Target, an AbrB family transcriptional regulator from Eubacteriales: MELHGGETIIFNLGDKKVKWRLSKIDTKLVKIFDENGAYKQMPYDNFMELLEKGHAEVLKNDGEDYID

Starting nanobody (VHH): EVQLVESGGGLVQPGGSLTLSCAASGFTFSIRNMAWYRQAPGKKRELVAGIASDGDTNYMDSVKGRFTISRDNAKNSVYLQMNSLRAEDTAVYYCATSNDPDEMILLLGFGIDLWGQGTLVTVSS

The site combined nonpolar target residues, namely F11, L13, V18, W20 and M42 on strands and L50 on a helix, with charged ones including D15, K16, D34, E35, K40 and E49. In the starting binder, CDR3 laid M104, L108 and F110 against the nonpolar group, CDR2 met the stretch from target L13 to K16, and the framework added packing and salt bridges. Numbering is sequential along each chain, with no antibody scheme.

All structures and outcomes here were predicted by a model, and none was measured. Each trial applied one or two swaps to the best design so far, called the reference, and was compared with it.

Trial 1 combined D to F at position 102 with M to I at position 104, both in CDR3, and ranked lower than the start. Binder D102 had sat near the like charge of target D34, while M104 had reached across target residues including F11, L13, V18 and W20. The variant could not be placed reliably, and neither swap could be blamed alone.

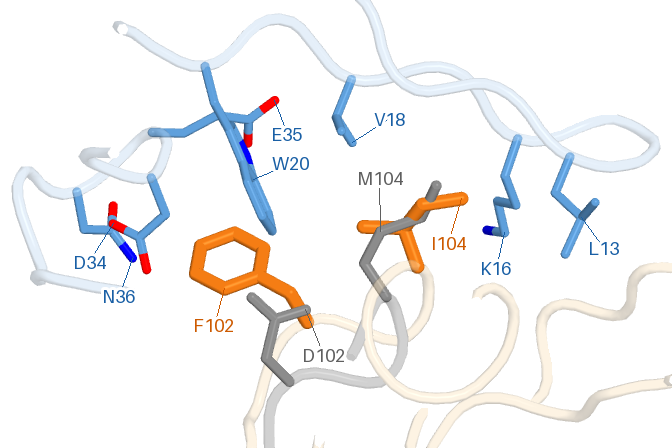
D to F at position 102 and M to I at position 104 near target V18, W20 and D34, with old side chains gray, new ones orange and target residues blue. The close-ups each come from a single predicted structure, whose polar contacts are dashed; a bond that most other predictions lack is treated as absent in the text.

Trial 2, D to W at position 102 plus L to V at position 107, came out behind in the prediction. It put a bulky ring in place of an acid and shortened the CDR3 leucine that had rested on target K16. No dependable pose emerged to show which mattered.

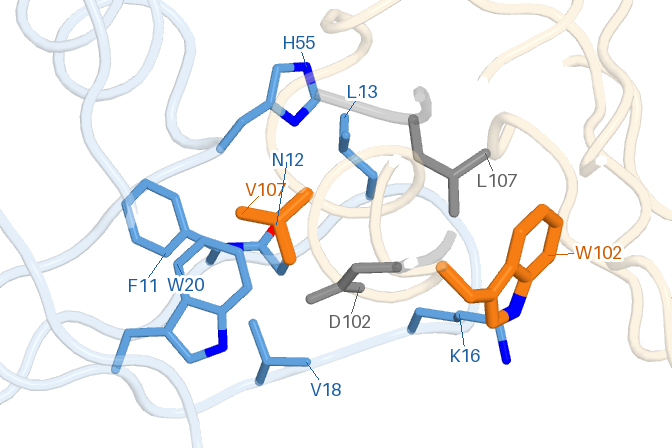
D to W at position 102 and L to V at position 107, overlaid on the earlier pose, with target L13, K16 and W20.

In trial 3, L to R at position 108 was predicted to be deleterious. The leucine had nestled against target F11, L13, W20 and L50, and the arginine variant found no convincing placement. Burying a charge among those greasy side chains was probably costly.

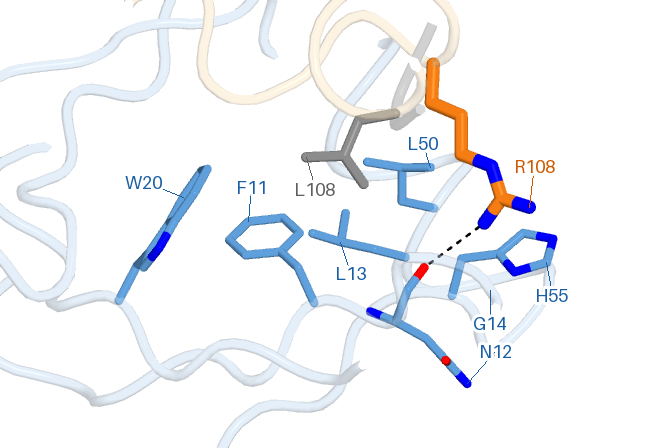
L to R at position 108, with target F11, L13, W20 and L50.

Trial 4 swapped L to F at position 107 and was predicted to be neutral. The ring leaned on target L13 where leucine had touched K16, and binder F110 picked up target F11 and I32. This looked like an even trade of packing, and the start remained the reference.

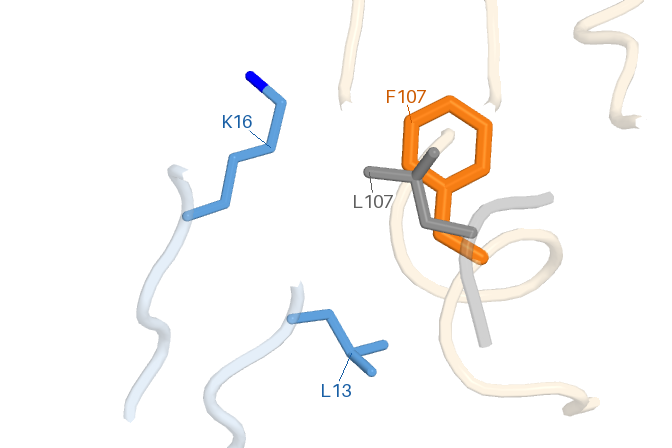
L to F at position 107, beside target L13 and K16.

With F to I at position 110, trial 5 ranked far higher and became the reference. Both side chains lay against target M42. Elsewhere, binder N58 and the Y59 backbone gained contacts with target D15, while binder D100 lost its salt bridge to target K40, and binder E103 and M104 lost some packing. The smaller, branched residue may have let the loop seat better, though the contacts did not explain so large a gain.

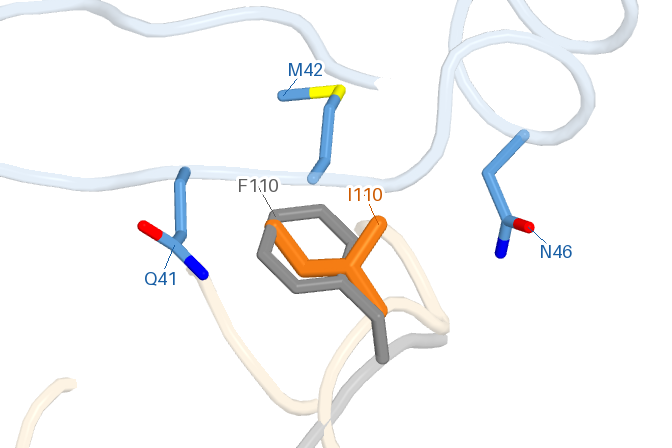
F to I at position 110, with target Q41, M42 and N46.

Trial 6, D to L at position 56 in CDR2, was predicted to destabilize the complex severely. The aspartate had formed a salt bridge with target K16. Leucine offered no charge to pair with that lysine, a likely reason the binder's placement became uncertain.

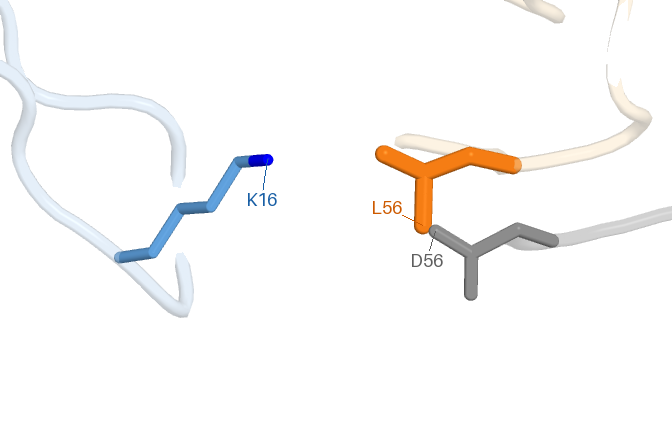
D to L at position 56, next to target K16.

Trial 7 changed I to K at position 110 and fell far behind in the prediction. Isoleucine had made a nonpolar contact with target M42, whereas the lysine variant had no trustworthy pose. A charged tip presumably suited that surface poorly.

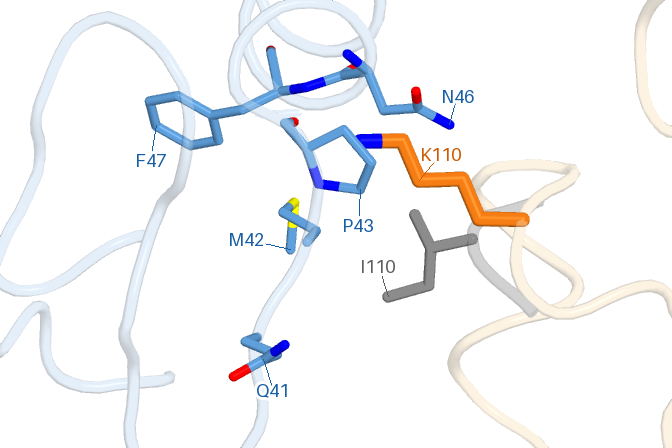
I to K at position 110, overlaid on the earlier pose, with target M42, P43 and F47.

Trial 8 paired D to E at position 102 with L to D at position 107 and ranked far lower. In the reference, binder D102 now bridged to target K40 while still near target D34, and L107 only grazed target L13 and K16. Keeping one acid and adding another may have made the loop too negative, but there was no reliable structure to check.

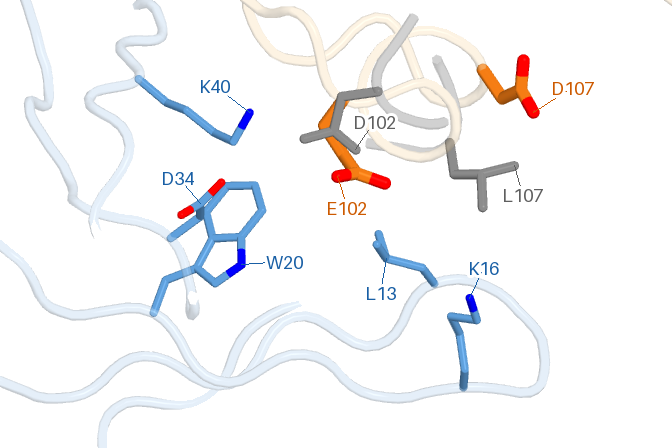
D to E at position 102 and L to D at position 107, with target K16, D34 and K40.

In trial 9, D to F at position 102, this time alone, was predicted to be strongly deleterious. It removed the charge near target D34 but also the salt bridge to target K40, and left the pose unresolved. A nonpolar ring was plausibly a poor partner for those charged neighbours.

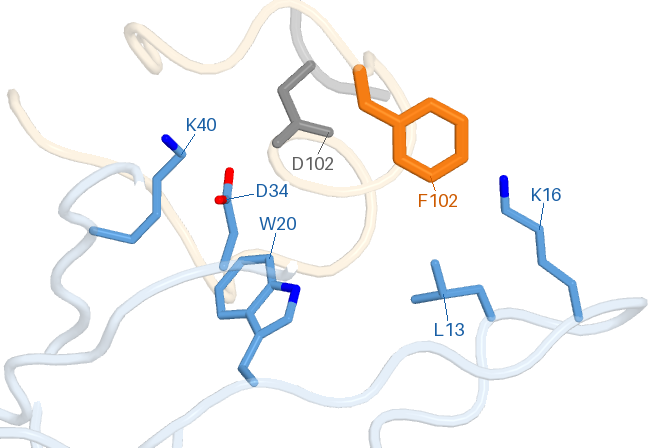
D to F at position 102, with target W20, D34 and K40.

Trial 10, D to N at position 102, came out ahead in the prediction and was carried forward. The amide hydrogen-bonded to target D34 and E35, and binder D100 took over the salt bridge to target K40. Binder I105 also reached target W20, although the D15 contacts gained in trial 5 disappeared. Asparagine kept roughly the shape of aspartate without its charge, apparently turning a repulsion into a favorable pairing.

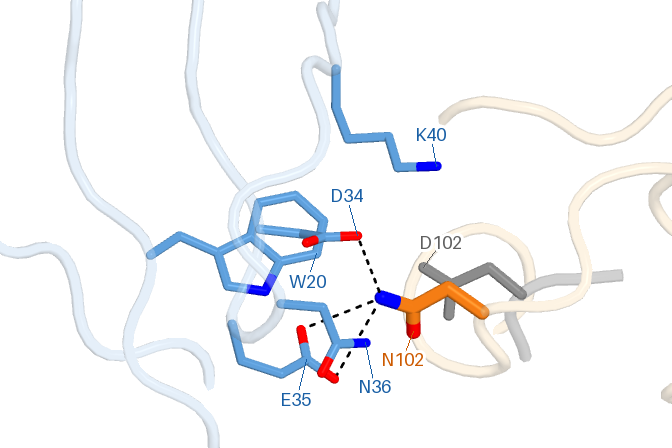
D to N at position 102, with target D34, E35 and K40.

Trial 11 made two swaps, M to Y at position 104 and I to F at position 110, and ranked lower. Tyrosine kept methionine's contacts with target K16, V18 and W20, and phenylalanine added target Q41 and P43 to W20 and M42. However, binder I105 came off target W20, and binder L107 off target K16. The rings may have crowded the loop. Trial 5 cast suspicion on position 110, but the tyrosine was never tested alone.

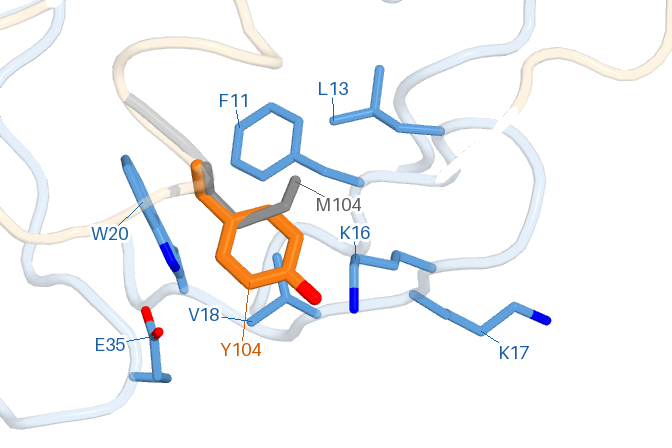
M to Y at position 104, with target K16, V18 and W20.

Trial 12, A to S at position 52 with E to F at position 103, ranked level with the reference and was not kept. Neither residue at CDR2 position 52 touched the target consistently. In CDR3, F103 still lay along target K16 without glutamate's salt bridge, suggesting that this charge pair was dispensable.

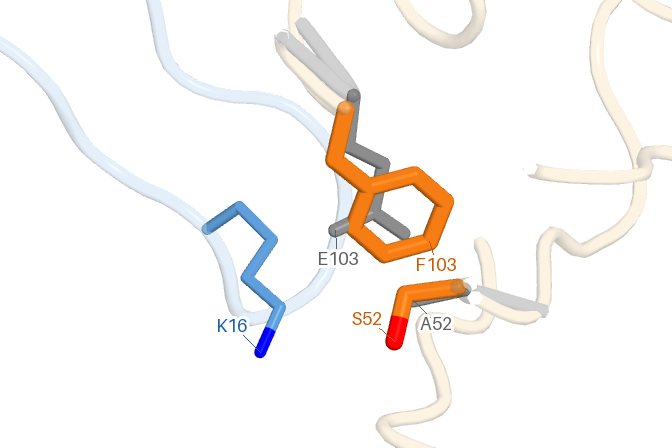
A to S at position 52 and E to F at position 103, with target K16.

In trial 13, G to E at position 109 was predicted to destabilize the complex greatly. Both residues merely brushed target N46, so the contacts gave no explanation. Glycine permits backbone angles that other residues resist, and CDR3 may have needed that freedom.

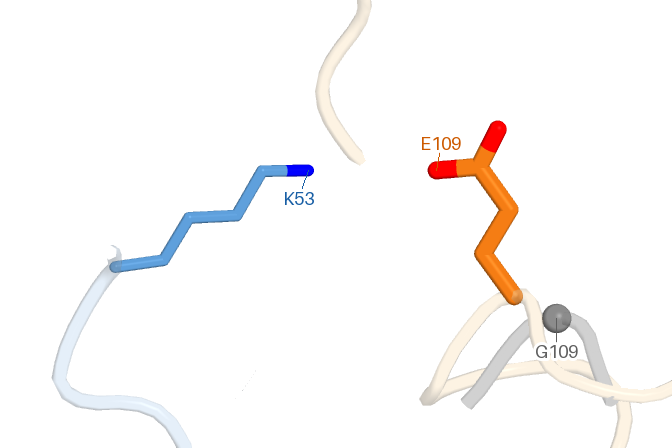
G to E at position 109, with target K53.

Trial 14 swapped D to N at position 100 and ranked far lower. The neutral amide could not replace the salt bridge to target K40, and no credible pose was found. The same swap had helped at position 102, probably because that aspartate had a target acid beside it as well as the lysine.

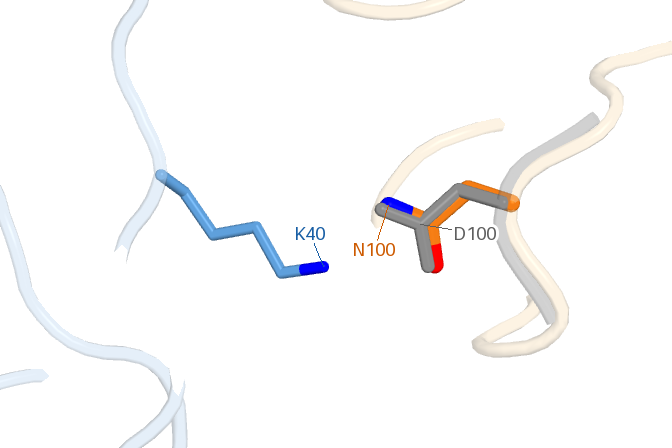
D to N at position 100, overlaid on the earlier pose, with target K40.

Trial 15, L to W at position 107, was predicted to be highly deleterious. Leucine had rested against target K16, and with tryptophan the binder had no well-defined position. Since phenylalanine had been tolerated in an earlier background, the larger indole may have exceeded the available room.

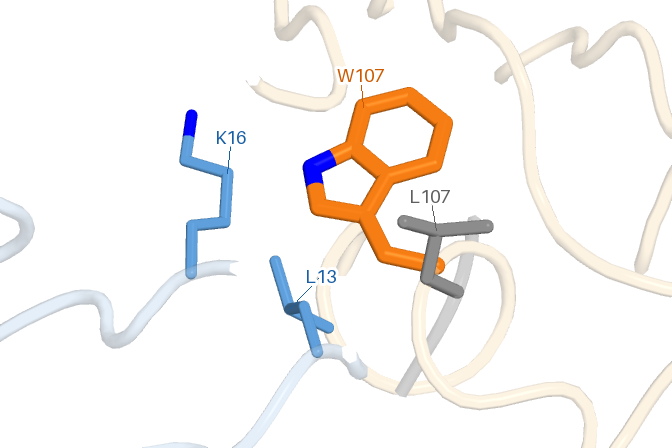
L to W at position 107, beside target L13 and K16.

Trial 16 combined E to F at position 103 with I to V at position 105 and was predicted to be beneficial, making it the new reference. Binder F103 kept the packing on target K16 without the salt bridge, and V105 stayed on target K40 while letting go of W20. Those losses did not account for the gain. Trial 12 hinted that F103 was not sufficient, but neither swap was isolated, so the credit went to the pair.

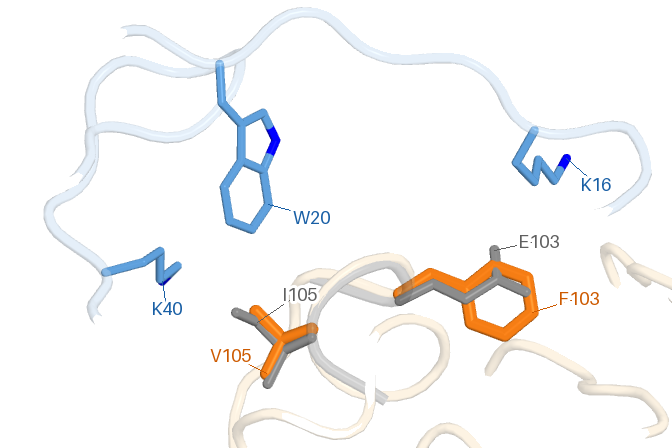
E to F at position 103 and I to V at position 105, with target K16, W20 and K40.

With L to V at position 107, trial 17 came out behind in the prediction. The contact moved from target K16 to L13. Phenylalanine had made the same move without penalty, so valine's shorter reach or its branching near the backbone seemed a likelier cause than the change of partner.

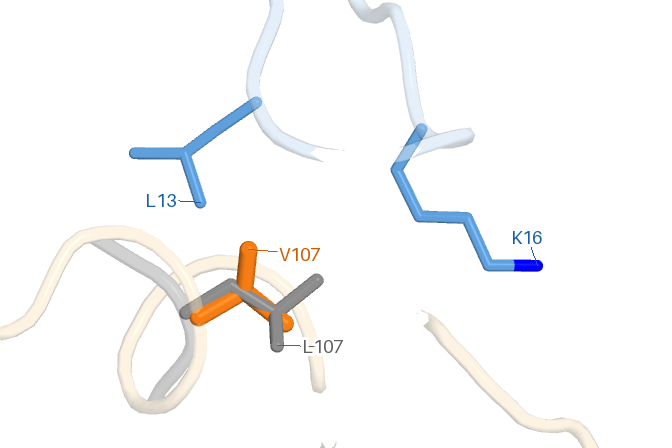
L to V at position 107, beside target L13 and K16.

Trial 18, N to R at position 102, ranked far lower. Arginine made a salt bridge with target D34 in place of the hydrogen bonds to D34 and E35. Binder T57 and M104 gained contacts, but binder N58 lost its hydrogen bond to the target K16 backbone, and binder K64 its salt bridge to target D15. Fitting the long side chain may have shifted the binder at the expense of those other contacts.

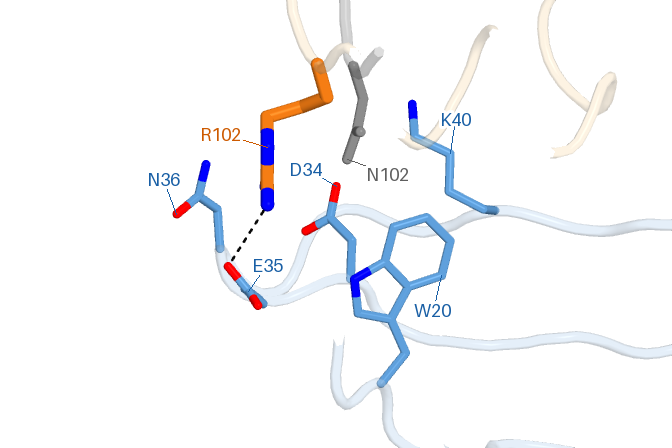
N to R at position 102, with target D34, E35 and K40.

The best design overall came from trial 16 and ranked far above the start, with a confidently predicted interface. It carried D to N at position 102, E to F at position 103, I to V at position 105 and F to I at position 110.

Final sequence: EVQLVESGGGLVQPGGSLTLSCAASGFTFSIRNMAWYRQAPGKKRELVAGIASDGDTNYMDSVKGRFTISRDNAKNSVYLQMNSLRAEDTAVYYCATSNDPNFMVLLLGIGIDLWGQGTLVTVSS

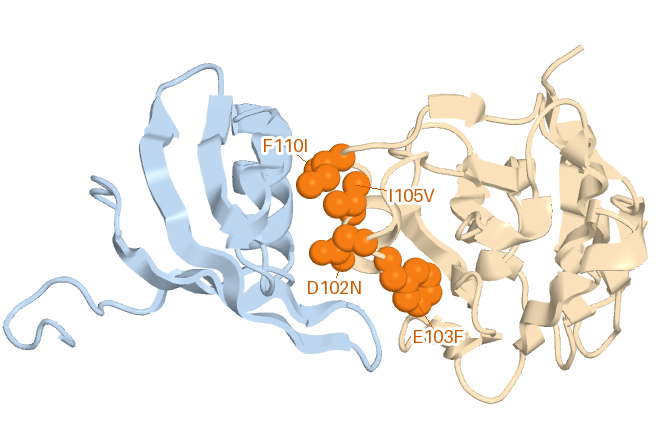
The whole final complex, with the target pale blue, the binder pale orange and side chains that differ from the start as orange spheres.

For this target, the predictions favored moderately sized nonpolar CDR3 side chains: binder L108 against target F11, L13, W20 and L50, I110 against target W20 and M42, and M104 against target K16 and V18. Binder position 107 accepted leucine or phenylalanine, 109 preferred glycine to glutamate, and F103 with V105 did well as a pair.

They also favored acids at binder positions 56 and 100, facing target K16 and K40, and a small neutral amide at 102, facing target D34 and E35. Binder N58 on the target backbone, M60 on target L13, and K44 and K64 paired with target E49 and D15 completed the modelled interface, though none was varied. The things to avoid, by these predictions, were positive charge at binder 108 or 110, a return to phenylalanine at 110, valine or tryptophan at 107, bulky residues at 102, and the loss of either acid at 56 or 100.